Engineer: The target is the alpha subunit of phenylalanine--tRNA ligase from Desulfovibrionaceae, possibly just one domain of it. The site spans a face of beta strands and a neighboring helix, and the design is a 66-residue minibinder.

Target sequence: MDNVKVQLENGDILEFSGELLSTASREVDHDARRSTVFEYRLFRRVDGEYLLVLDSYEKVRVRHFHLHFTALSDVQDYVSHDKGNEPLVRELFGAFHPGDDTEG

Starting binder: SPKYKIYDIFIKDLSEKERELVENGEYEFLLDKVLEIDPSLDEKDIASQMFENEGDYVKVTVILKQ

Predicted complex (target, then binder):
């Protein structure tokens, strides 16, 4: 477990003890010249909760979001809300399960 | 467990002025639209919100106070 610091949108720092489980990114094109890049970090906190950190990068600014979950399956449910996020789910959850937690 | 609600706000339903805001990465006004769309949602019960621009829509996640 490490001391983790996460940037908040308001400029404050969220600080906790936890472990980075996985990262992922995806890009959404809006039109010919604009896109958004999303970067995800999935942490497990020492208290047993999960934190999904989402940084959204656009030409004009970066935004910092996060969500707390009590179960890992709830994180997967959240990410799976949008159709077409199957590659993201695979990247985010497959990366920390090679051979141990994803055997199936 | 965290309580949240998700609202998809479609770009085609926005005014020209509102589309300009989205094009400039300004999404905060979408929370006002969510509150109009869902009158059962009370602003005082909102802990935070997230905005994800999916191209055809902006996904607004409203995180509720516990």
């Amino acid at each position: 477990m490490d001391n983790v610091k996460v940037q908040l949108e308001n400029g404050d720092i969220l600080e906790f003890s936890g472990e980075l489980l996985s990262t992922a990114s995806r890009e959404v094109d809006h039109d010919a010249r604009r896109s958004t890049v999303f970067e995800y970090r999935l942490f497990r906190r020492v208290d047993g909760e999960y934190l999904l950190v989402l940084d959204s990068y656009e030409k004009v600014r970066v935004r910092h979001f996060h969500l707390h979950f009590t179960a890992l399956s709830d994180v997967q449910d959240y990410v799976s809300h949008d159709k077409g996020n199957e590659p993201l789910v695979r990247e985010l959850f497959g990366a920390f399960h090679p051979g141990d937690d994803t055997e199936g | 467990s965290p309580k949240y609600k998700i609202y998809d706000i479609f770009i085609k339903d926005l005014s020209e002025k509102e589309r300009e805001l989205v094009e400039n990465g300004e999404y905060e006004f979408l929370l006002d639209k969510v509150l109009e769309i869902d009158p059962s949602l009370d602003e005082k019960d909102i802990a935070s919100q997230m905005f994800e621009n999916e191209g055809d829509y902006v996904k607004v996640t409203v995180i509720l106070k516990q």

Analyst: All structures and outcomes here are model predictions, so experiments might show different effects on binding.

Engineer: Each step makes substitutions in the baseline, the best binder so far. What does I6A/E52D/K59E do to the starting design?

Analyst: It is predicted to destabilize the complex severely. In the baseline, binder I6 and K59 lie against target Y78 and H81, K59 pairs with target D82, and E52 pairs with target R26. The variant cannot be placed reliably, so its contacts are unknown. Lost packing and a new acid near D82 are plausible causes.

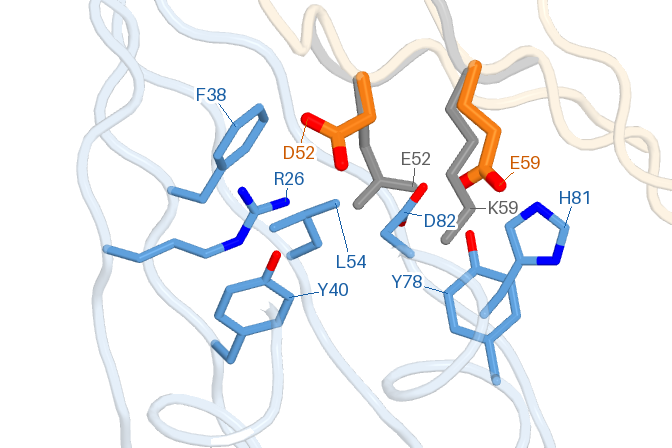
E52D/K59E is overlaid on the earlier pose near target R26, Y78 and D82, with old side chains gray, new ones orange and target residues blue. In every panel, a dashed line is a polar contact in that particular model; the text goes by what most predictions agree on, which may be fewer bonds.

Engineer: What about S1L/D8Y/Y27E?

Analyst: That is far inferior by the score. Binder Y27 hydrogen-bonds to target E58 and rests against E58 and R63. Glutamate forms a salt bridge with R63 but brings negative charge beside E58, and binder E28 and E52 lose their salt bridges. Repulsion may contribute, though the other substitutions could share the blame.

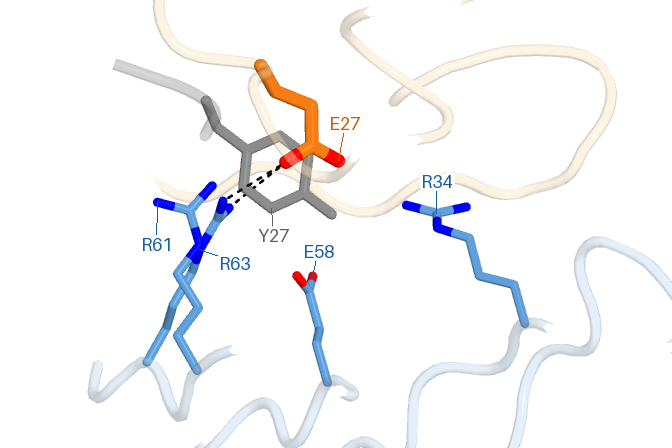
Y27E is shown with target E58 and R63.

Engineer: How does D8S/E28D/E54R fare?

Analyst: It is predicted to weaken binding. Binder position 54 trades a salt bridge with target R26 for one with target D82, leaving a positive charge beside R26. The shorter D28 loses target R63, and S8 has no lasting contact. The new pairing apparently fails to cover the losses.

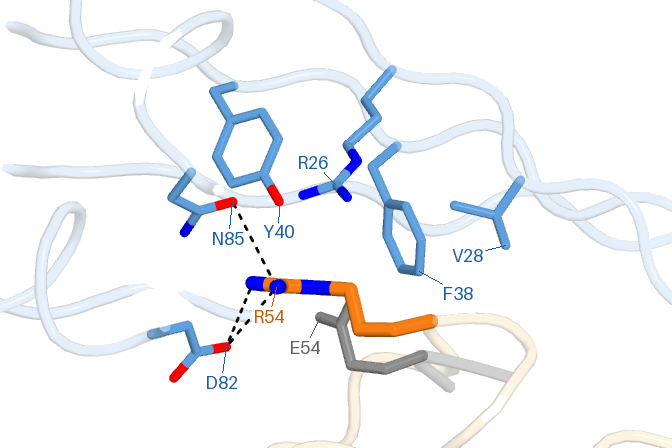
E54R is shown with target R26, D82 and N85.

Engineer: And P2V/F10Y/E52M?

Analyst: This step is predicted to stabilize the complex and becomes the baseline. On the binder's second strand, M52 gives up glutamate's polar bonds but still touches target F38 and L54, a greasy patch that probably suits an uncharged chain. Binder V2 gains a backbone hydrogen bond with target H68, perhaps using the amide hydrogen that proline lacks, and binder S1 now bonds to target T70. Y10 makes no consistent contact here. The credit cannot be divided among the three.

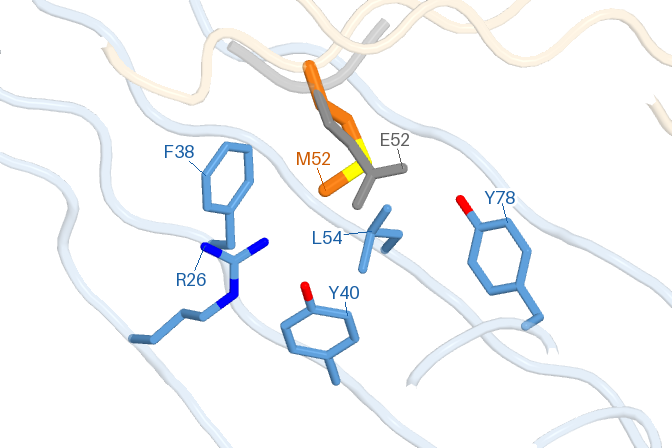
E52M is shown with target F38, L54 and Y78.

Engineer: What happens with V2A/I6V/M50V?

Analyst: It is about level by the score, so the baseline stays. Binder V6 still meets target Y78 and H81, and V50 still meets target F65 and L67. A2 loses the backbone bond, while binder T61 regains a hydrogen bond to target Y78. Smaller hydrophobic residues seem tolerable in this combination.

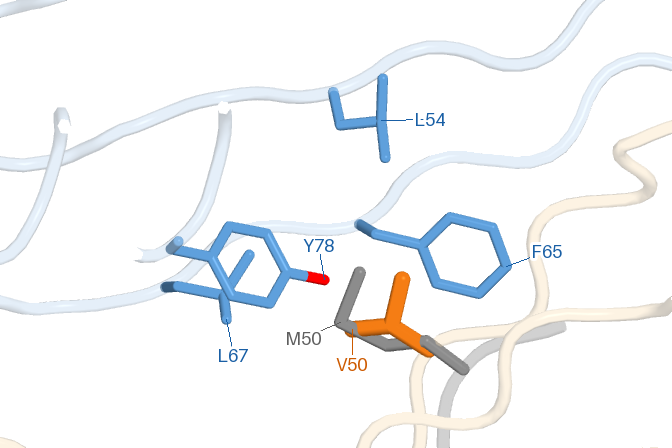
M50V is shown with target F65 and L67.

Engineer: What does D42S/N53R give?

Analyst: It is superior by the score, and both substitutions carry forward. Binder position 42 has no stable target contact either way, and R53 leans on target H30 just as asparagine does. Binder E23 gains a backbone hydrogen bond to target R34, but the substituted residues' own contacts do not explain the gain.

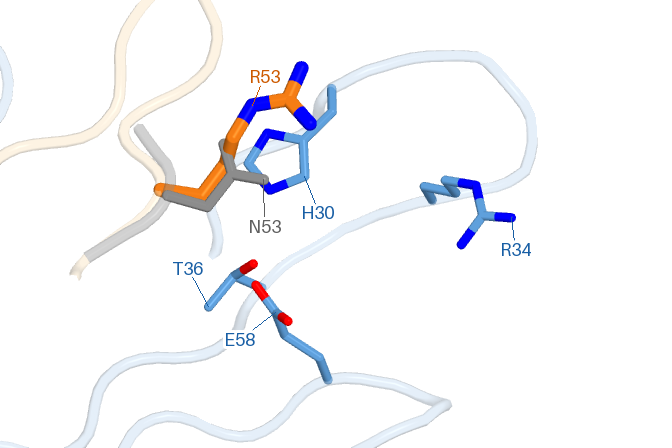
N53R is shown with target H30 and T36.

Engineer: How about E23Y/Q49M/M50F?

Analyst: That is predicted to weaken binding greatly. In the binder's first helix, E23 has a salt bridge and a backbone bond to target R34, which tyrosine only grazes. F50 keeps target F65 but exchanges target L67 for L54 and S56, while binder position 49 stays marginal. Either the lost charge pair or the shifted packing could matter.

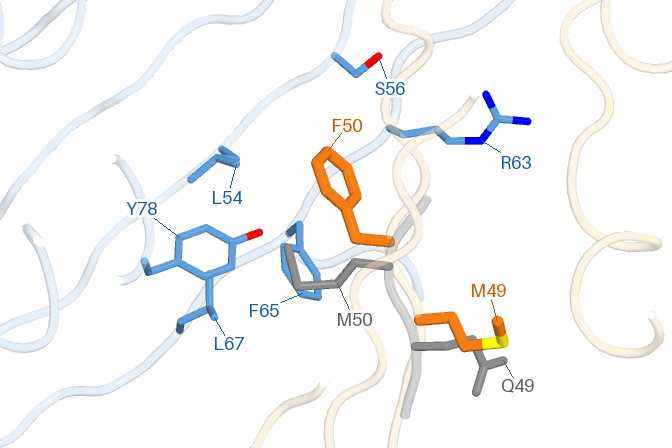
Q49M/M50F is shown with target L54, S56, F65 and L67.

Engineer: And Y4L/D8S/M50I?

Analyst: The result is inferior by the score. Binder L4 and I50 keep the same partners, but S8 drops the hydrogen bond that D8 makes to target H81 in this baseline. Binder S1 and V2 also shed contacts, so the cost may be spread over several positions.

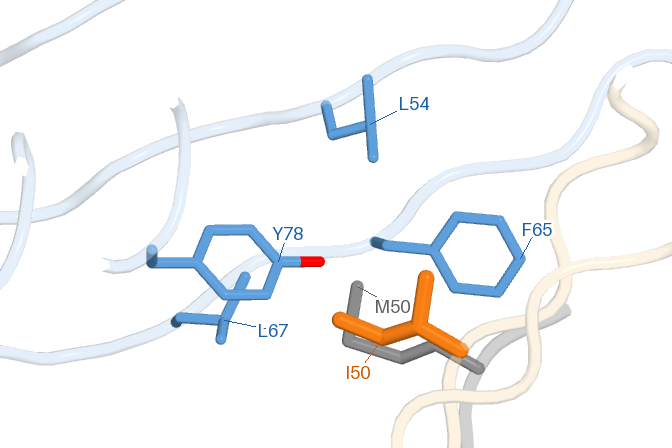
M50I is shown with target F65 and L67.

Engineer: What is the effect of V2K/M52Q?

Analyst: The pair is predicted to destabilize the complex. Binder K2 loses valine's packing against target L67 and F69 and its backbone bond with H68. Q52 retains target F38 and L54 and adds a hydrogen bond to Y78. That points toward the loosened N-terminus, although a polar group at 52 may also cost something.

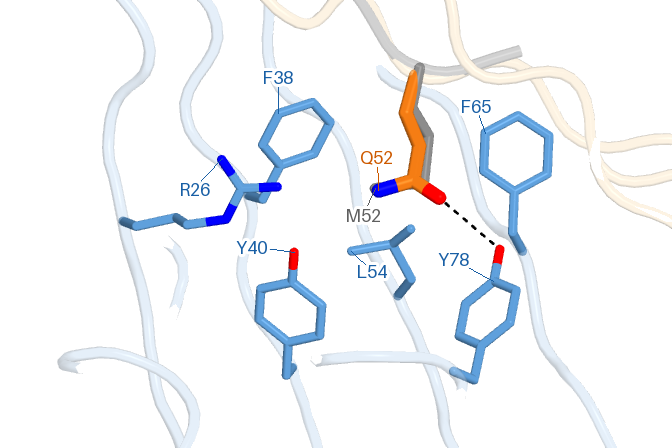
M52Q is shown with target F38, L54 and Y78.

Engineer: Where does E26W/Y27M/F51I land?

Analyst: It is inferior to the baseline by the score. Binder M27 lacks tyrosine's hydroxyl for target E58 and only brushes target R63. Binder positions 26 and 51 go from glancing contacts to nothing persistent. Losing the tyrosine is a likely cause, though binder T61 also lets go of target Y78.

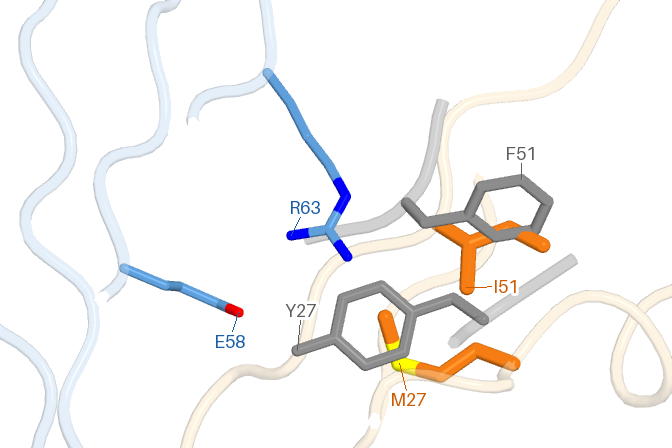
Y27M/F51I is shown with target E58 and R63.

Engineer: What about Q49K/R53N/E54L?

Analyst: This is predicted to strengthen binding, and it becomes the baseline. In the binder's loop, leucine at 54 gives up the salt bridge to target R26 but keeps contact with target F38 and D82, without setting one acid beside another. That relief may be the benefit. Binder Y57 and K59 also gain hydrogen bonds to the target backbone, at K83 and Y78 respectively. The restored N53 still touches target H30, and K49 stays peripheral.

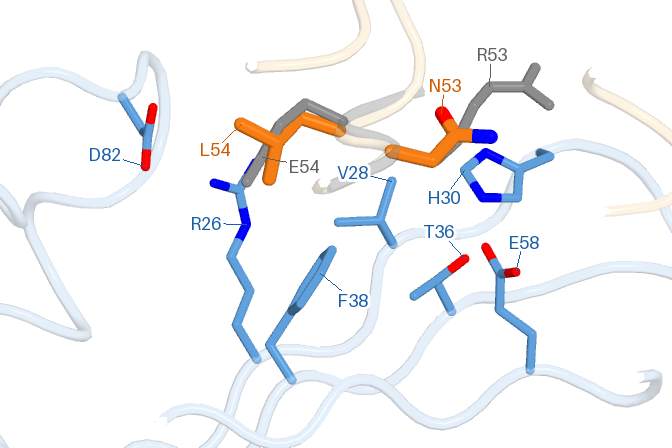
R53N/E54L is shown with target R26, H30, F38 and D82.

Engineer: How does Y57V/K59A/T61K compare?

Analyst: It is far inferior by the score. These residues line the binder's third strand, where Y57 bonds to target D82 and K83, K59 pairs with D82, and T61 bonds to target Y78. With all three replaced, no dependable binding arrangement emerges, which suggests that together they anchor the interface.

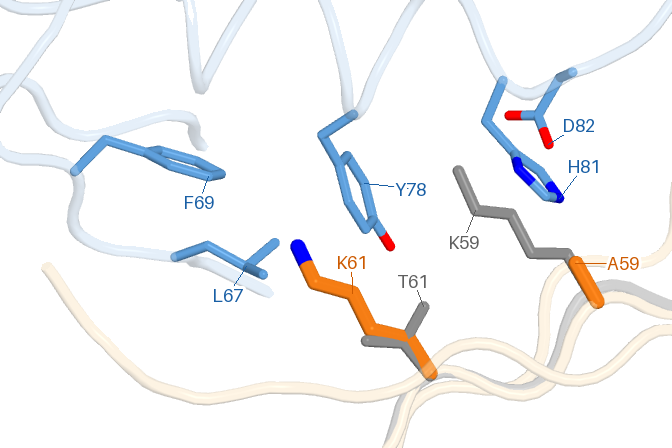
K59A/T61K is overlaid on the earlier pose near target Y78, H81 and D82.

Engineer: What comes of Y4W/M50F?

Analyst: It is predicted to weaken binding. Binder W4 adds target L67 and F69 to its Y78 contact, yet F50 again leaves L67, and binder S1 loses its hold on target F69 and T70. The larger rings may displace useful contacts while making their own.

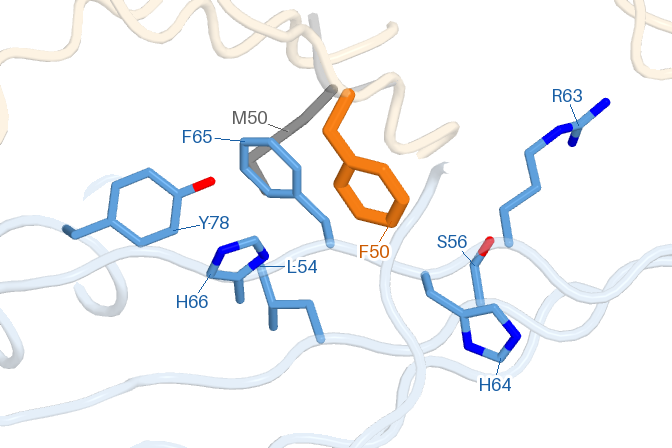
M50F is shown with target L54, R63 and F65.

Engineer: And V2Q/N53L/L54S?

Analyst: That combination is predicted to destabilize the complex substantially. Serine at binder position 54 only skims target F38 and D82, where leucine packs. Q2 keeps the backbone bond with target H68 but loses L67, and L53 stays on target H30. New hydrogen bonds appear, including one to target T36, but they seem a poor exchange for nonpolar packing.

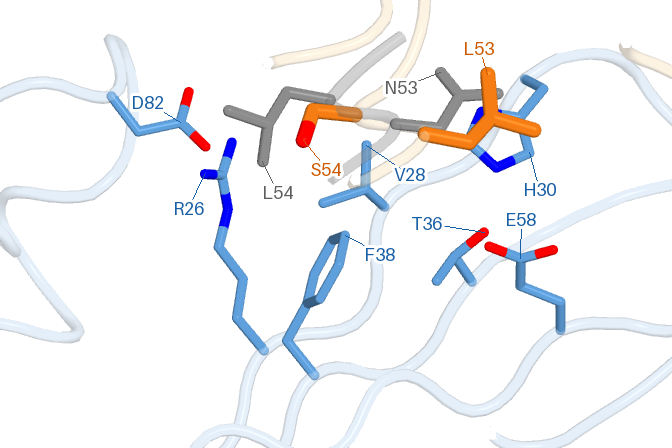
N53L/L54S is shown with target H30, T36, F38 and D82.

Engineer: What does N24Y/K49Y/K59Y do?

Analyst: By the score, it is much inferior. Binder positions 24 and 49 hardly engage the target before or after. Y59 still touches target D82 but loses lysine's salt bridge and its contacts with Y78 and H81, while binder D8 also releases H81. The missing lysine is the likeliest explanation.

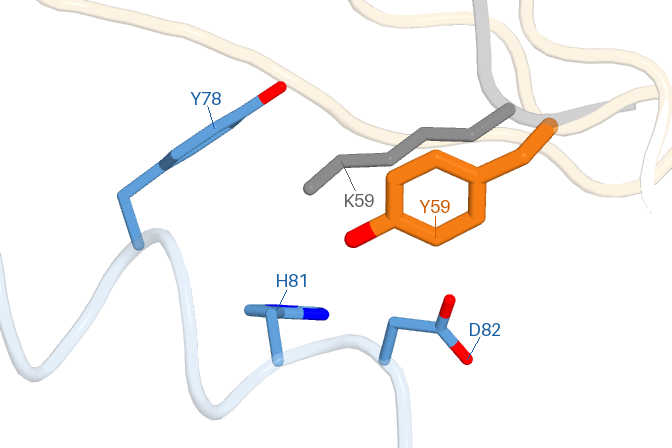
K59Y is shown with target Y78, H81 and D82.

Engineer: How does S1Y/M52R turn out?

Analyst: It is predicted to weaken binding sharply. Binder Y1 loses serine's hydrogen bonds to target T70 and D74. R52 gains bonds to target Y40 and Y78 and a salt bridge with D82, but it carries a charge beside target F38 and L54. Stripping water from that charge may be costly, though its effect cannot be separated from the loss at position 1.

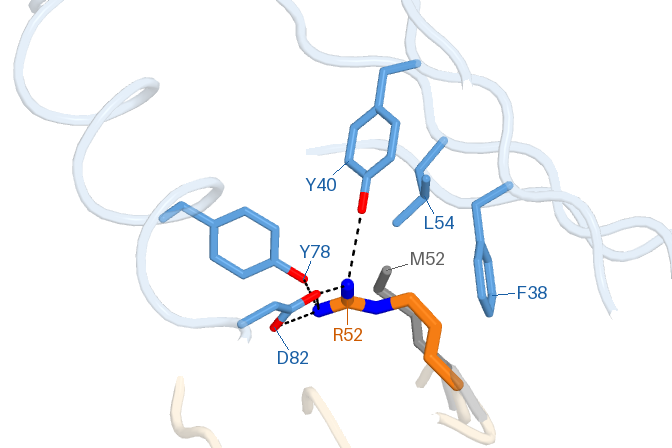
M52R is shown with target F38, Y40, L54, Y78 and D82.

Engineer: What about V2I/I6L/Y57S?

Analyst: This is far inferior by the score. Binder S57 loses tyrosine's bonds to target D82 and K83, presumably because its hydroxyl cannot reach them. The conservative substitutions also alter packing: I2 shifts from target L67 to H68, and L6 keeps target H81 but loses Y78.

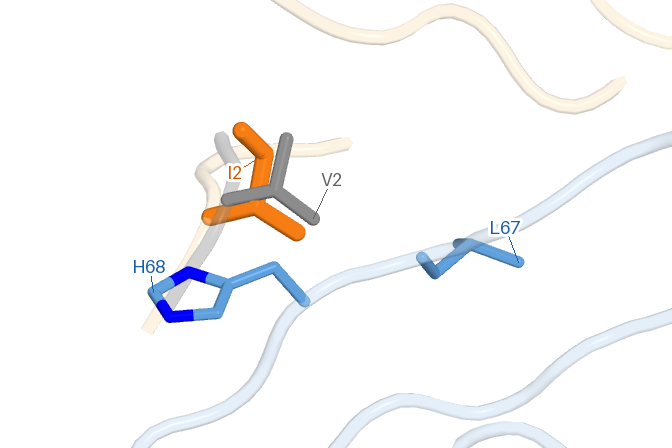
V2I is shown with target L67 and H68.

Engineer: And G25N/Y27E/K59A?

Analyst: It is predicted to destabilize the complex greatly. Binder N25 loses glycine's backbone bond to target R63, E27 loses tyrosine's bond to target E58, and A59 scarcely reaches target D82. E27 does form salt bridges with target R61 and R63, but these apparently cannot offset losses in two regions.

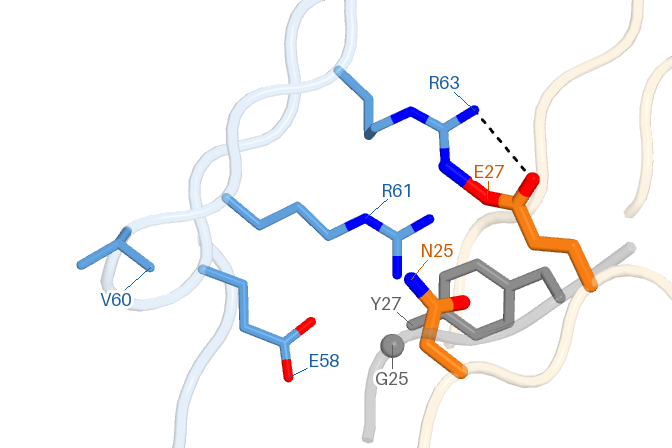
G25N/Y27E is shown with target E58, R61 and R63.

Engineer: Which design is best overall?

Analyst: The one carrying P2V/F10Y/D42S/Q49K/E52M/E54L relative to the start. It is far superior to the starting binder by the score, and its interface is predicted with confidence.

Its sequence: SVKYKIYDIYIKDLSEKERELVENGEYEFLLDKVLEIDPSLSEKDIASKMFMNLGDYVKVTVILKQ

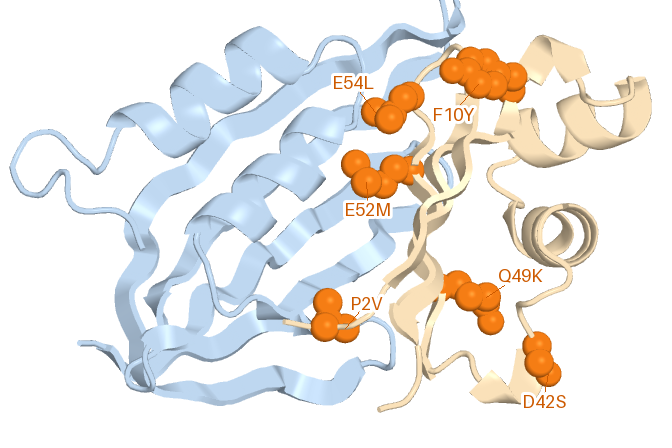
The whole final complex shows the target in pale blue and the binder in pale orange, with side chains that differ from the start as orange spheres.

Engineer: So what does this target want from a binder?

Analyst: The predictions favor nonpolar side chains on the target's strand face: binder M52 against target F38 and L54, leucine at binder position 54 against target F38, and a moderately sized residue such as M50 against target F65 and L67. Around target Y78, H81 and D82, they favor packing from binder Y4 and I6, hydrogen bonds from D8, Y57 and T61, and the long, positive K59. At the edges, they favor a small hydroxyl residue at binder position 1, valine at 2 with its backbone bonded to target H68, and tyrosine at 27 against target E58 and R63.

They disfavor phenylalanine at binder position 50, charge at 52, charge or a small polar residue at 54, and replacing Y27, Y57 or K59. Added salt bridges do not reliably improve predicted binding. Since every step combines substitutions, each preference for a single position remains an inference.